Editing a minibinder against RlpA

The starting design is a 65-residue, three-helix minibinder set against the probable endolytic peptidoglycan transglycosylase RlpA of Leadbetterella byssophila. All structures and binding effects here are computed predictions, not experimental measurements.

Target sequence: MPNNALICSMKYLNRKITLVVSILLMTHLSIYAQKVDIGHSFKGLASYYHSKFLGRKTASGEIFSRGMYTCAHRSLPFGTLIEVENTKTGRWVIVRVNDRGPYSKNRVIDLSIDAAKHLGFLEKGVAHITAKVVGFENNLELLRDGFALEFYNCFLGLEKNPLKIPYLPIETSHVSLGI

Starting binder: DLDDKEIMKALGELILKYVKDGNFDEYRKKADEIIESVKDPDKRDRFARLFLIMLTLWVNKKFRQ

Predicted starting complex, target first:
């Protein structure tokens, strides 16, 4: 099992270096089921689907639609969860693999329209990104962290109980993807 | 100041509202405001990551038909 405190500490000092530690820790806990690709990282050029593909099936059989946070990858299993960061802005998003490609030499991932919008590169059409596998949709290994499990359980309780919207906007510092 | 469970509850409610209403930008702004109120920078990052993971899973389930 990776030591989440160790990962967090490495993240504080140098956020991008914690990936290596996570990979090493997870691969040595072989009796634990989902360790092969968690922490796997890559970088390169990302693009996103043209809107003409809306309504078409991806390689997994899903229909490409607005509102989805998905991606194409050459080989990662369908359902893989990837954290993608735009290296210029620091904006990041989680996407789920549901398609294959890109097969060009220079692109490493194609994103859904809404993922690219969130990352802030729709007008440019491409962005340099870093990416890290953080889990799988059908095996939520990230919930082995007690903090994450507590949040997940809290969310399940909300689903069963209708709740009012409790939060009032707080005028605070902007969320700057470089700070 | 909100404690961790209050923050989790507020963020979870935003996820449910987004799934119902589809207005990601509005609810992301509200989530960022909540997360920025967290004084511990490590907890802020953990909340932001978990919010986006949970949001992505739940939104994608809505559109997997």

Binder helices 1 and 3 lie against a hydrophobic target helix bearing F147, F151, F155 and L158. Helix 3 also crosses the target strand carrying W92 and I94, while helix 2 reaches target K117 and H118. Each trial edits the working design, the best binder so far.

Trial 1. With D45K/M54F, would the binder hold the target more firmly? Prediction: Yes, much more firmly. Both edits lie in helix 3. D45 has no steady contact, whereas K45 forms a salt bridge with target E83 and touches W92. M54 meets target Y152 and F155; F54 meets F151 and Y152. Charge pairing and aromatic packing may both help, but their shares are unknown. Both edits enter the working design.

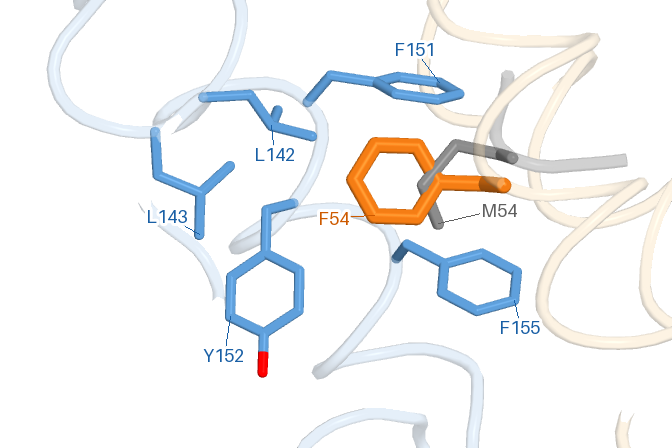
M54F near target F151, Y152 and F155, with the old side chain gray, the new one orange and target residues blue. Here and below, any dashes link polar atoms that lie close in one sampled model; some don't hold up in repeat predictions, and the text doesn't count them.

Trial 2. Does R28I make the binder stick better? Prediction: No, it makes binding worse. In helix 2, R28 hydrogen-bonds to target H118 and the backbone of W92. Isoleucine still touches H118 but cannot form those bonds, which may explain the loss in this setting. The edit is dropped.

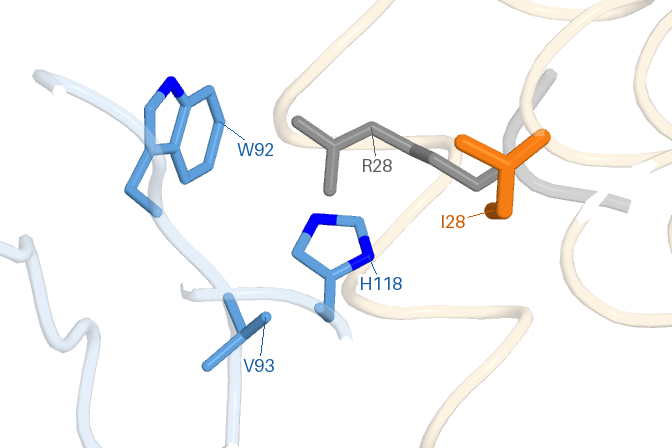
R28I near target W92, V93 and H118.

Trial 3. Does F51W/L57G gain or lose affinity against the working design? Prediction: It loses a great deal. In helix 3, F51 only grazes target F151, while L57 rests against L81 and E137. The variant cannot be placed confidently, so its contacts are unknown. Tryptophan's bulk or glycine's flexibility could be responsible. Neither edit stays.

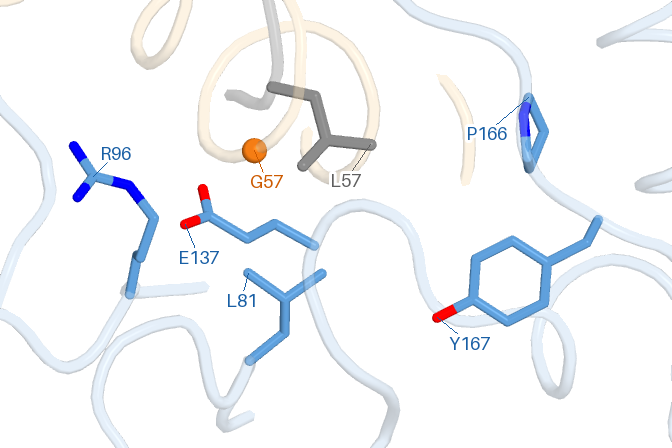
L57G near target L81 and E137.

Trial 4. Would R49Y give a firmer hold? Prediction: No, a weaker one. R49, in helix 3, forms a salt bridge with target E83, though it sits near the like-charged K132. Tyrosine spreads over target W92, I94 and V134 but makes no bond to E83, a trade that seems unfavorable here. Arginine stays.

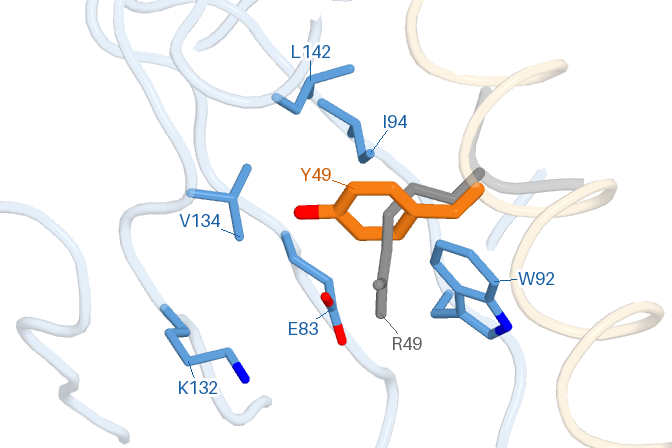
R49Y near target E83, W92, I94 and V134.

Trial 5. Does G12V/F54L improve binding? Prediction: No, it makes binding far worse. G12, in helix 1, skims the target helix, whereas valine presses on F151, C154, F155 and L158. L54 keeps phenylalanine's partners, target F151 and Y152. Valine may crowd the helices, or leucine may fill its site less well. Both are discarded.

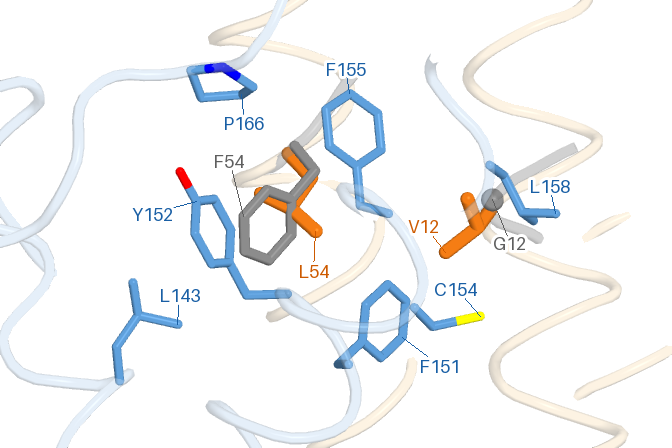
G12V/F54L near target F151, Y152, F155 and L158.

Trial 6. Does M8N/L52M gain or lose affinity? Prediction: It gains affinity. In helix 1, the smaller, polar N8 keeps target F151 and C154 but gives up F147 and E150. In helix 3, the flexible M52 keeps target I94 and exchanges W92 for Y69. These contacts do not clearly explain the gain. Both edits join the working design.

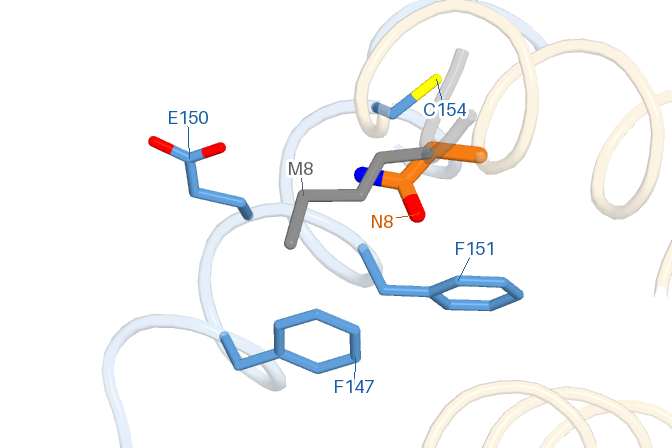
M8N near target F147, E150, F151 and C154.

Trial 7. Would the binder hold on more firmly with D25S/R46K? Prediction: No, far less firmly. In helix 2, serine loses D25's salt bridge to target K117, although it also removes a like charge near D114. In helix 3, K46 keeps arginine's bridge to target D145 and its contact with F147. The missing bridge is a suspect, but lysine may contribute too. Neither is kept.

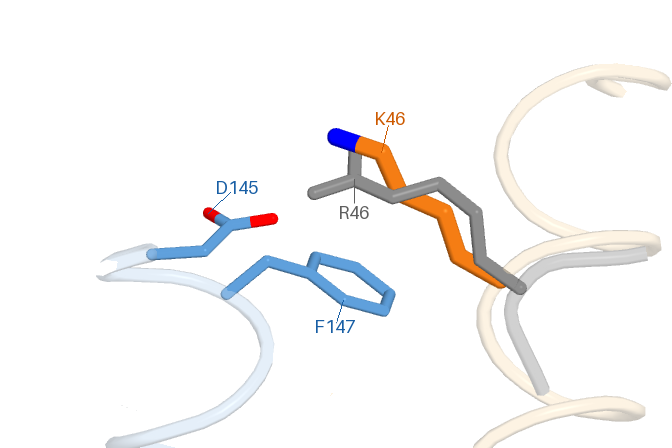
R46K near target D145 and F147.

Trial 8. Does R46L make the binder stick better? Prediction: No, binding is far worse. Leucine still lies against target F147 but cannot pair with D145. As this is the only edit, the lost salt bridge is the likely cause. R46 remains.

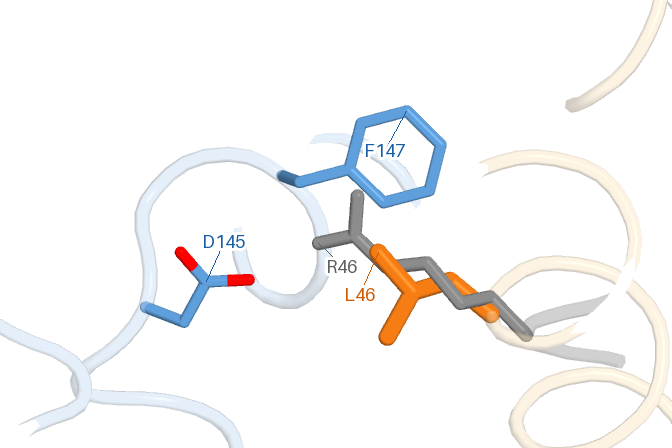
R46L near target D145 and F147.

Trial 9. Is affinity gained or lost with D25S/M52R? Prediction: Much is lost. S25 again gives up target K117. R52 leaves target Y69, keeps I94 and reaches W92, hydrogen-bonding to its backbone. The binder also shifts, parting its F47 from target F147, so the loss cannot be pinned on one edit. The working design stands.

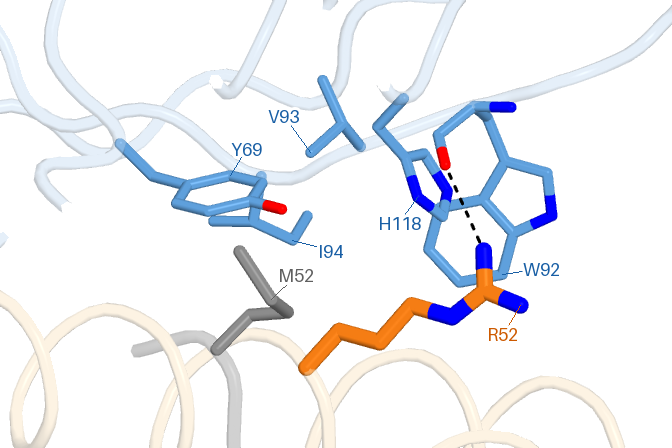
M52R near target Y69, W92 and I94.

Trial 10. Would K9E/F63L tighten the hold? Prediction: No, it loosens it. In helix 1, E9 settles against target C154, which K9 only brushes. In the tail, L63 reaches target M68, whereas F63 has no steady partner. Binder W58 loses target I165, but the contacts offer no clear explanation. Both edits are dropped.

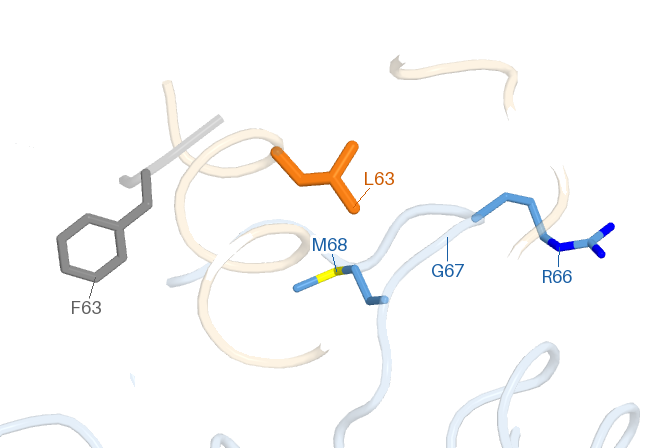
F63L near target G67 and M68, with the old binder laid onto the new pose.

Trial 11. Does D25M/L57E help the binder stick? Prediction: No, it makes binding far worse. M25 trades the bridge to target K117 for contact with H118. L57 lies against target E137, L140 and P166; glutamate loses L140, adds L81 and Y167, and brings a negative charge beside E137. Both the lost bridge and the repulsion could hurt. Neither edit stays.

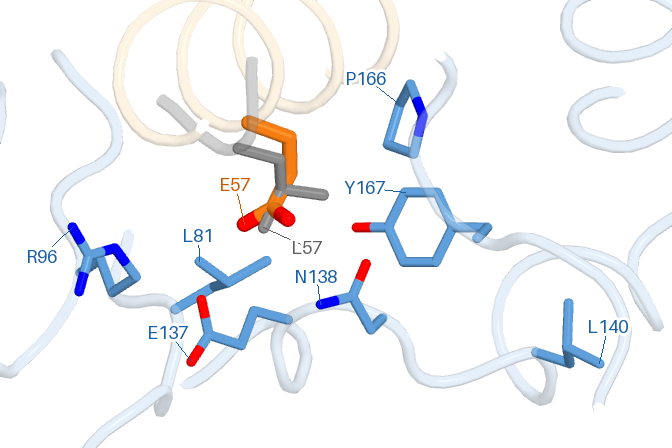
L57E near target L81, E137, L140 and P166.

Trial 12. Does E13D/R28Y gain or lose affinity? Prediction: It loses heavily. The shorter D13, in helix 1, still touches target L158. Y28 touches target H118 but loses Y69 and arginine's hydrogen bonds to both. The ring may fit poorly, or aspartate may weaken the helix. The pair is set aside.

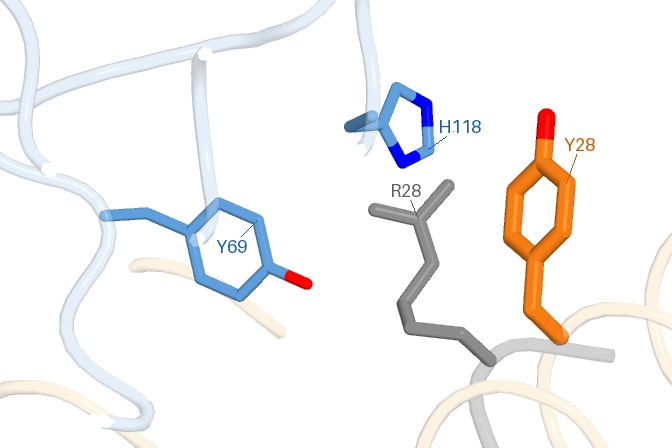
R28Y near target Y69 and H118.

Trial 13. Would G12N/L57F hold the target more firmly? Prediction: No, far less firmly. G12 lies close to target F155 and L158, and L57 against E137, L140 and P166. Both replacements add bulk, so crowding is plausible, but the variant's placement is too uncertain to tell. Neither is kept.

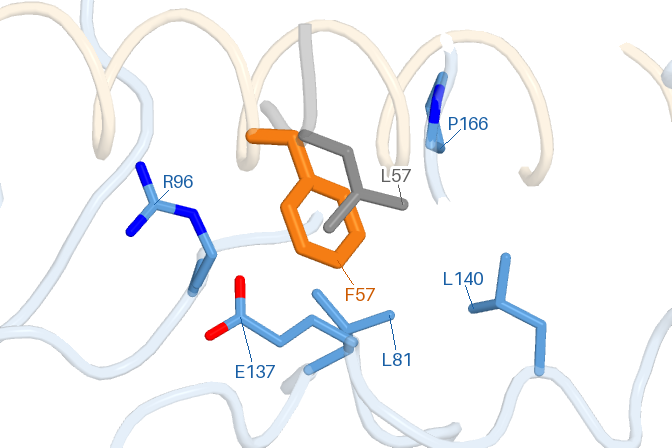
L57F near target E137, L140 and P166, with the variant laid onto the earlier design's pose.

Trial 14. Does E13D/F54G improve binding? Prediction: No, binding is far worse. D13 slips away from target L158. F54 nestles among target F151, Y152, F155 and P166, whereas glycine scarcely reaches Y152. This probably leaves a hydrophobic cavity, though E13D may share the blame. Both are discarded.

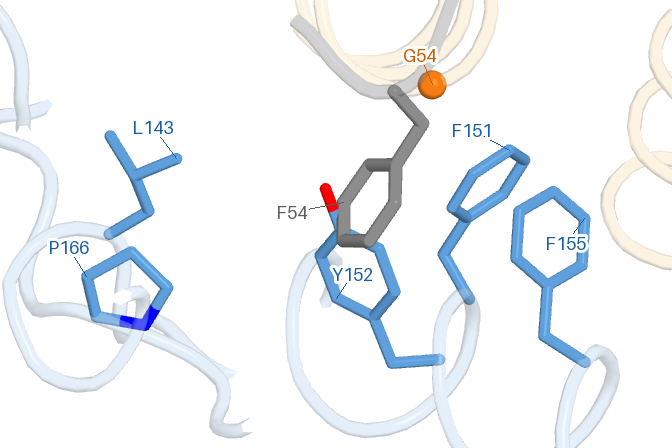
F54G near target F151, Y152, F155 and P166.

Trial 15. Does R28I gain or lose affinity in the present working design? Prediction: It gains affinity. R28 now hydrogen-bonds to target Y69 and H118, while isoleucine only grazes them, so the contacts do not explain the gain. The same edit is predicted to hurt in trial 2, before M8N/L52M, which suggests its effect depends on the surrounding residues. R28I joins the working design.

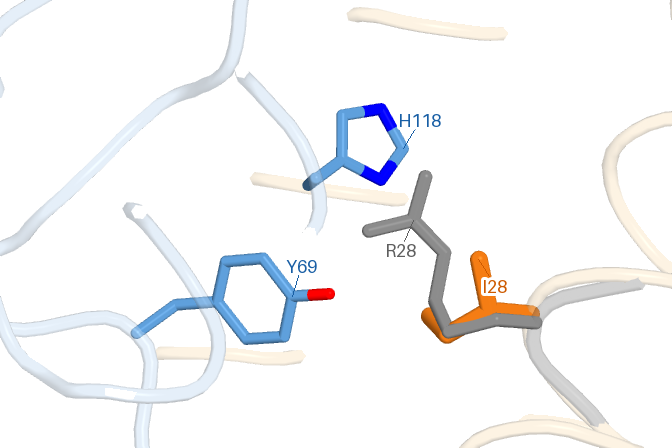
R28I near target Y69 and H118.

Trial 16. Would D25S alone give a firmer hold? Prediction: No, a weaker one. Serine hydrogen-bonds to target K117 in place of aspartate's salt bridge. The charged pair seems worth more, despite the nearby target D114. D25 stays.

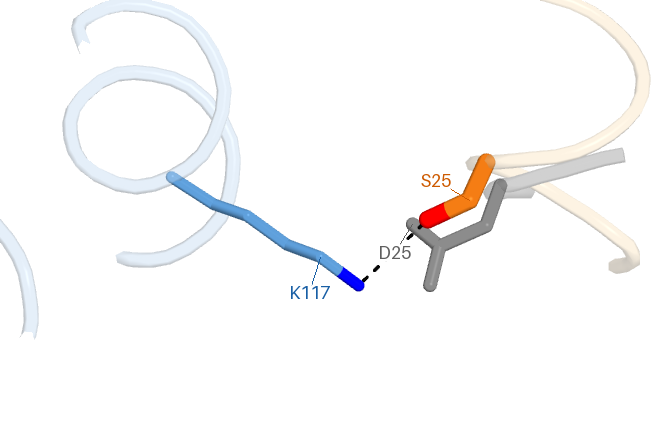
D25S near target K117.

Trial 17. Does L16I/D25S make the binder stick better? Prediction: No, far worse. In helix 1, I16 keeps leucine's partners, target F155, L158 and E159, while S25 has no steady contact. The binder shifts, losing its contacts from Y18 to target G67 and from F24 to R66. Since the predicted loss exceeds that of D25S alone, isoleucine's branching near the backbone probably adds a cost. Neither is kept.

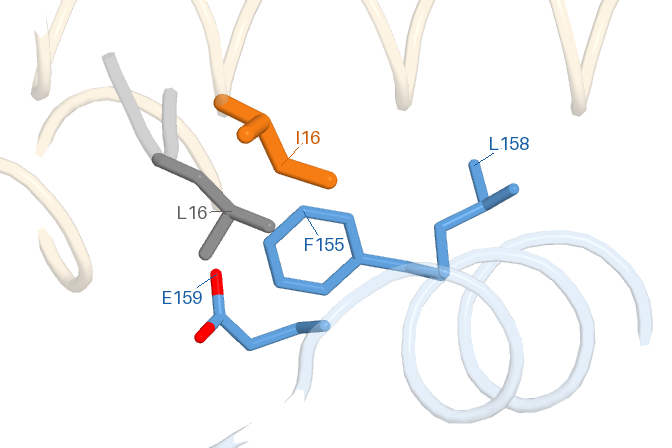
L16I near target F155, L158 and E159.

Trial 18. Does R49Y now gain or lose affinity? Prediction: Neither; affinity is about the same. Both side chains cover target W92, I94 and V134, and tyrosine replaces the salt bridge to E83 with a hydrogen bond. That bond, absent in trial 4, may be why the edit is tolerated here. R49 stays.

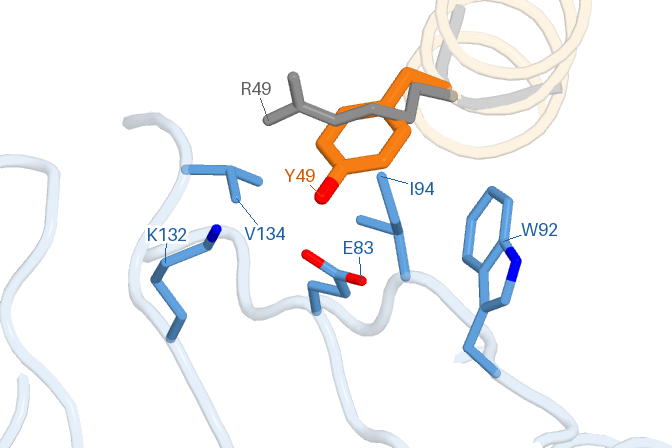
R49Y near target E83, W92, I94 and V134.

The best design overall comes from trial 15 and carries M8N/R28I/D45K/L52M/M54F. It has a confidently modelled interface and is predicted to bind far better than the start.

Final binder: DLDDKEINKALGELILKYVKDGNFDEYIKKADEIIESVKDPDKRKRFARLFMIFLTLWVNKKFRQ

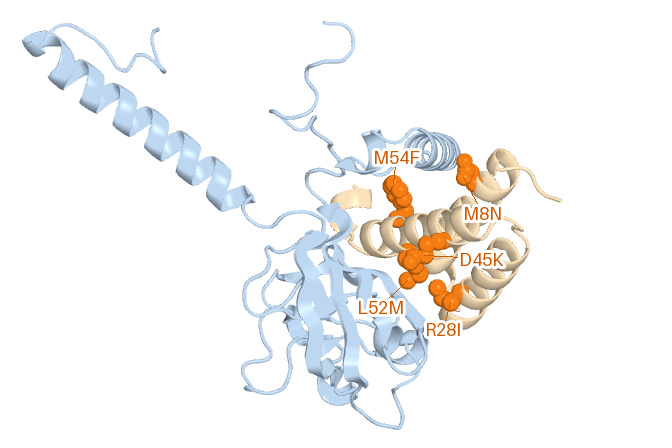
The final complex, with the target pale blue, the binder pale orange and side chains that differ from the start as orange spheres.

What does this target want from a binder? The predictions favor a hydrophobic core, with binder L11, I15, L16, F47, L50, F54 and W58 against the target helix from F147 to F155, and M52 and I53 over target I94. They favor aromatic F54, tiny G12 and medium-sized L57, although these positions are only edited alongside others.

Around that core, the predictions favor complementary charges: binder R46 for target D145, D25 for K117, and R49 for E83, where a hydrogen-bonding tyrosine can also serve. Position 28 depends on context, with isoleucine favored once N8 and M52 are present. K45 arrives with a large predicted gain but has no steady contact in the final model, so its role is uncertain.

The predictions argue against removing the charge at binder 25 or 46 and, less certainly, against enlarging 12, shrinking 54, putting isoleucine at 16 or placing an acid beside target E137 at 57.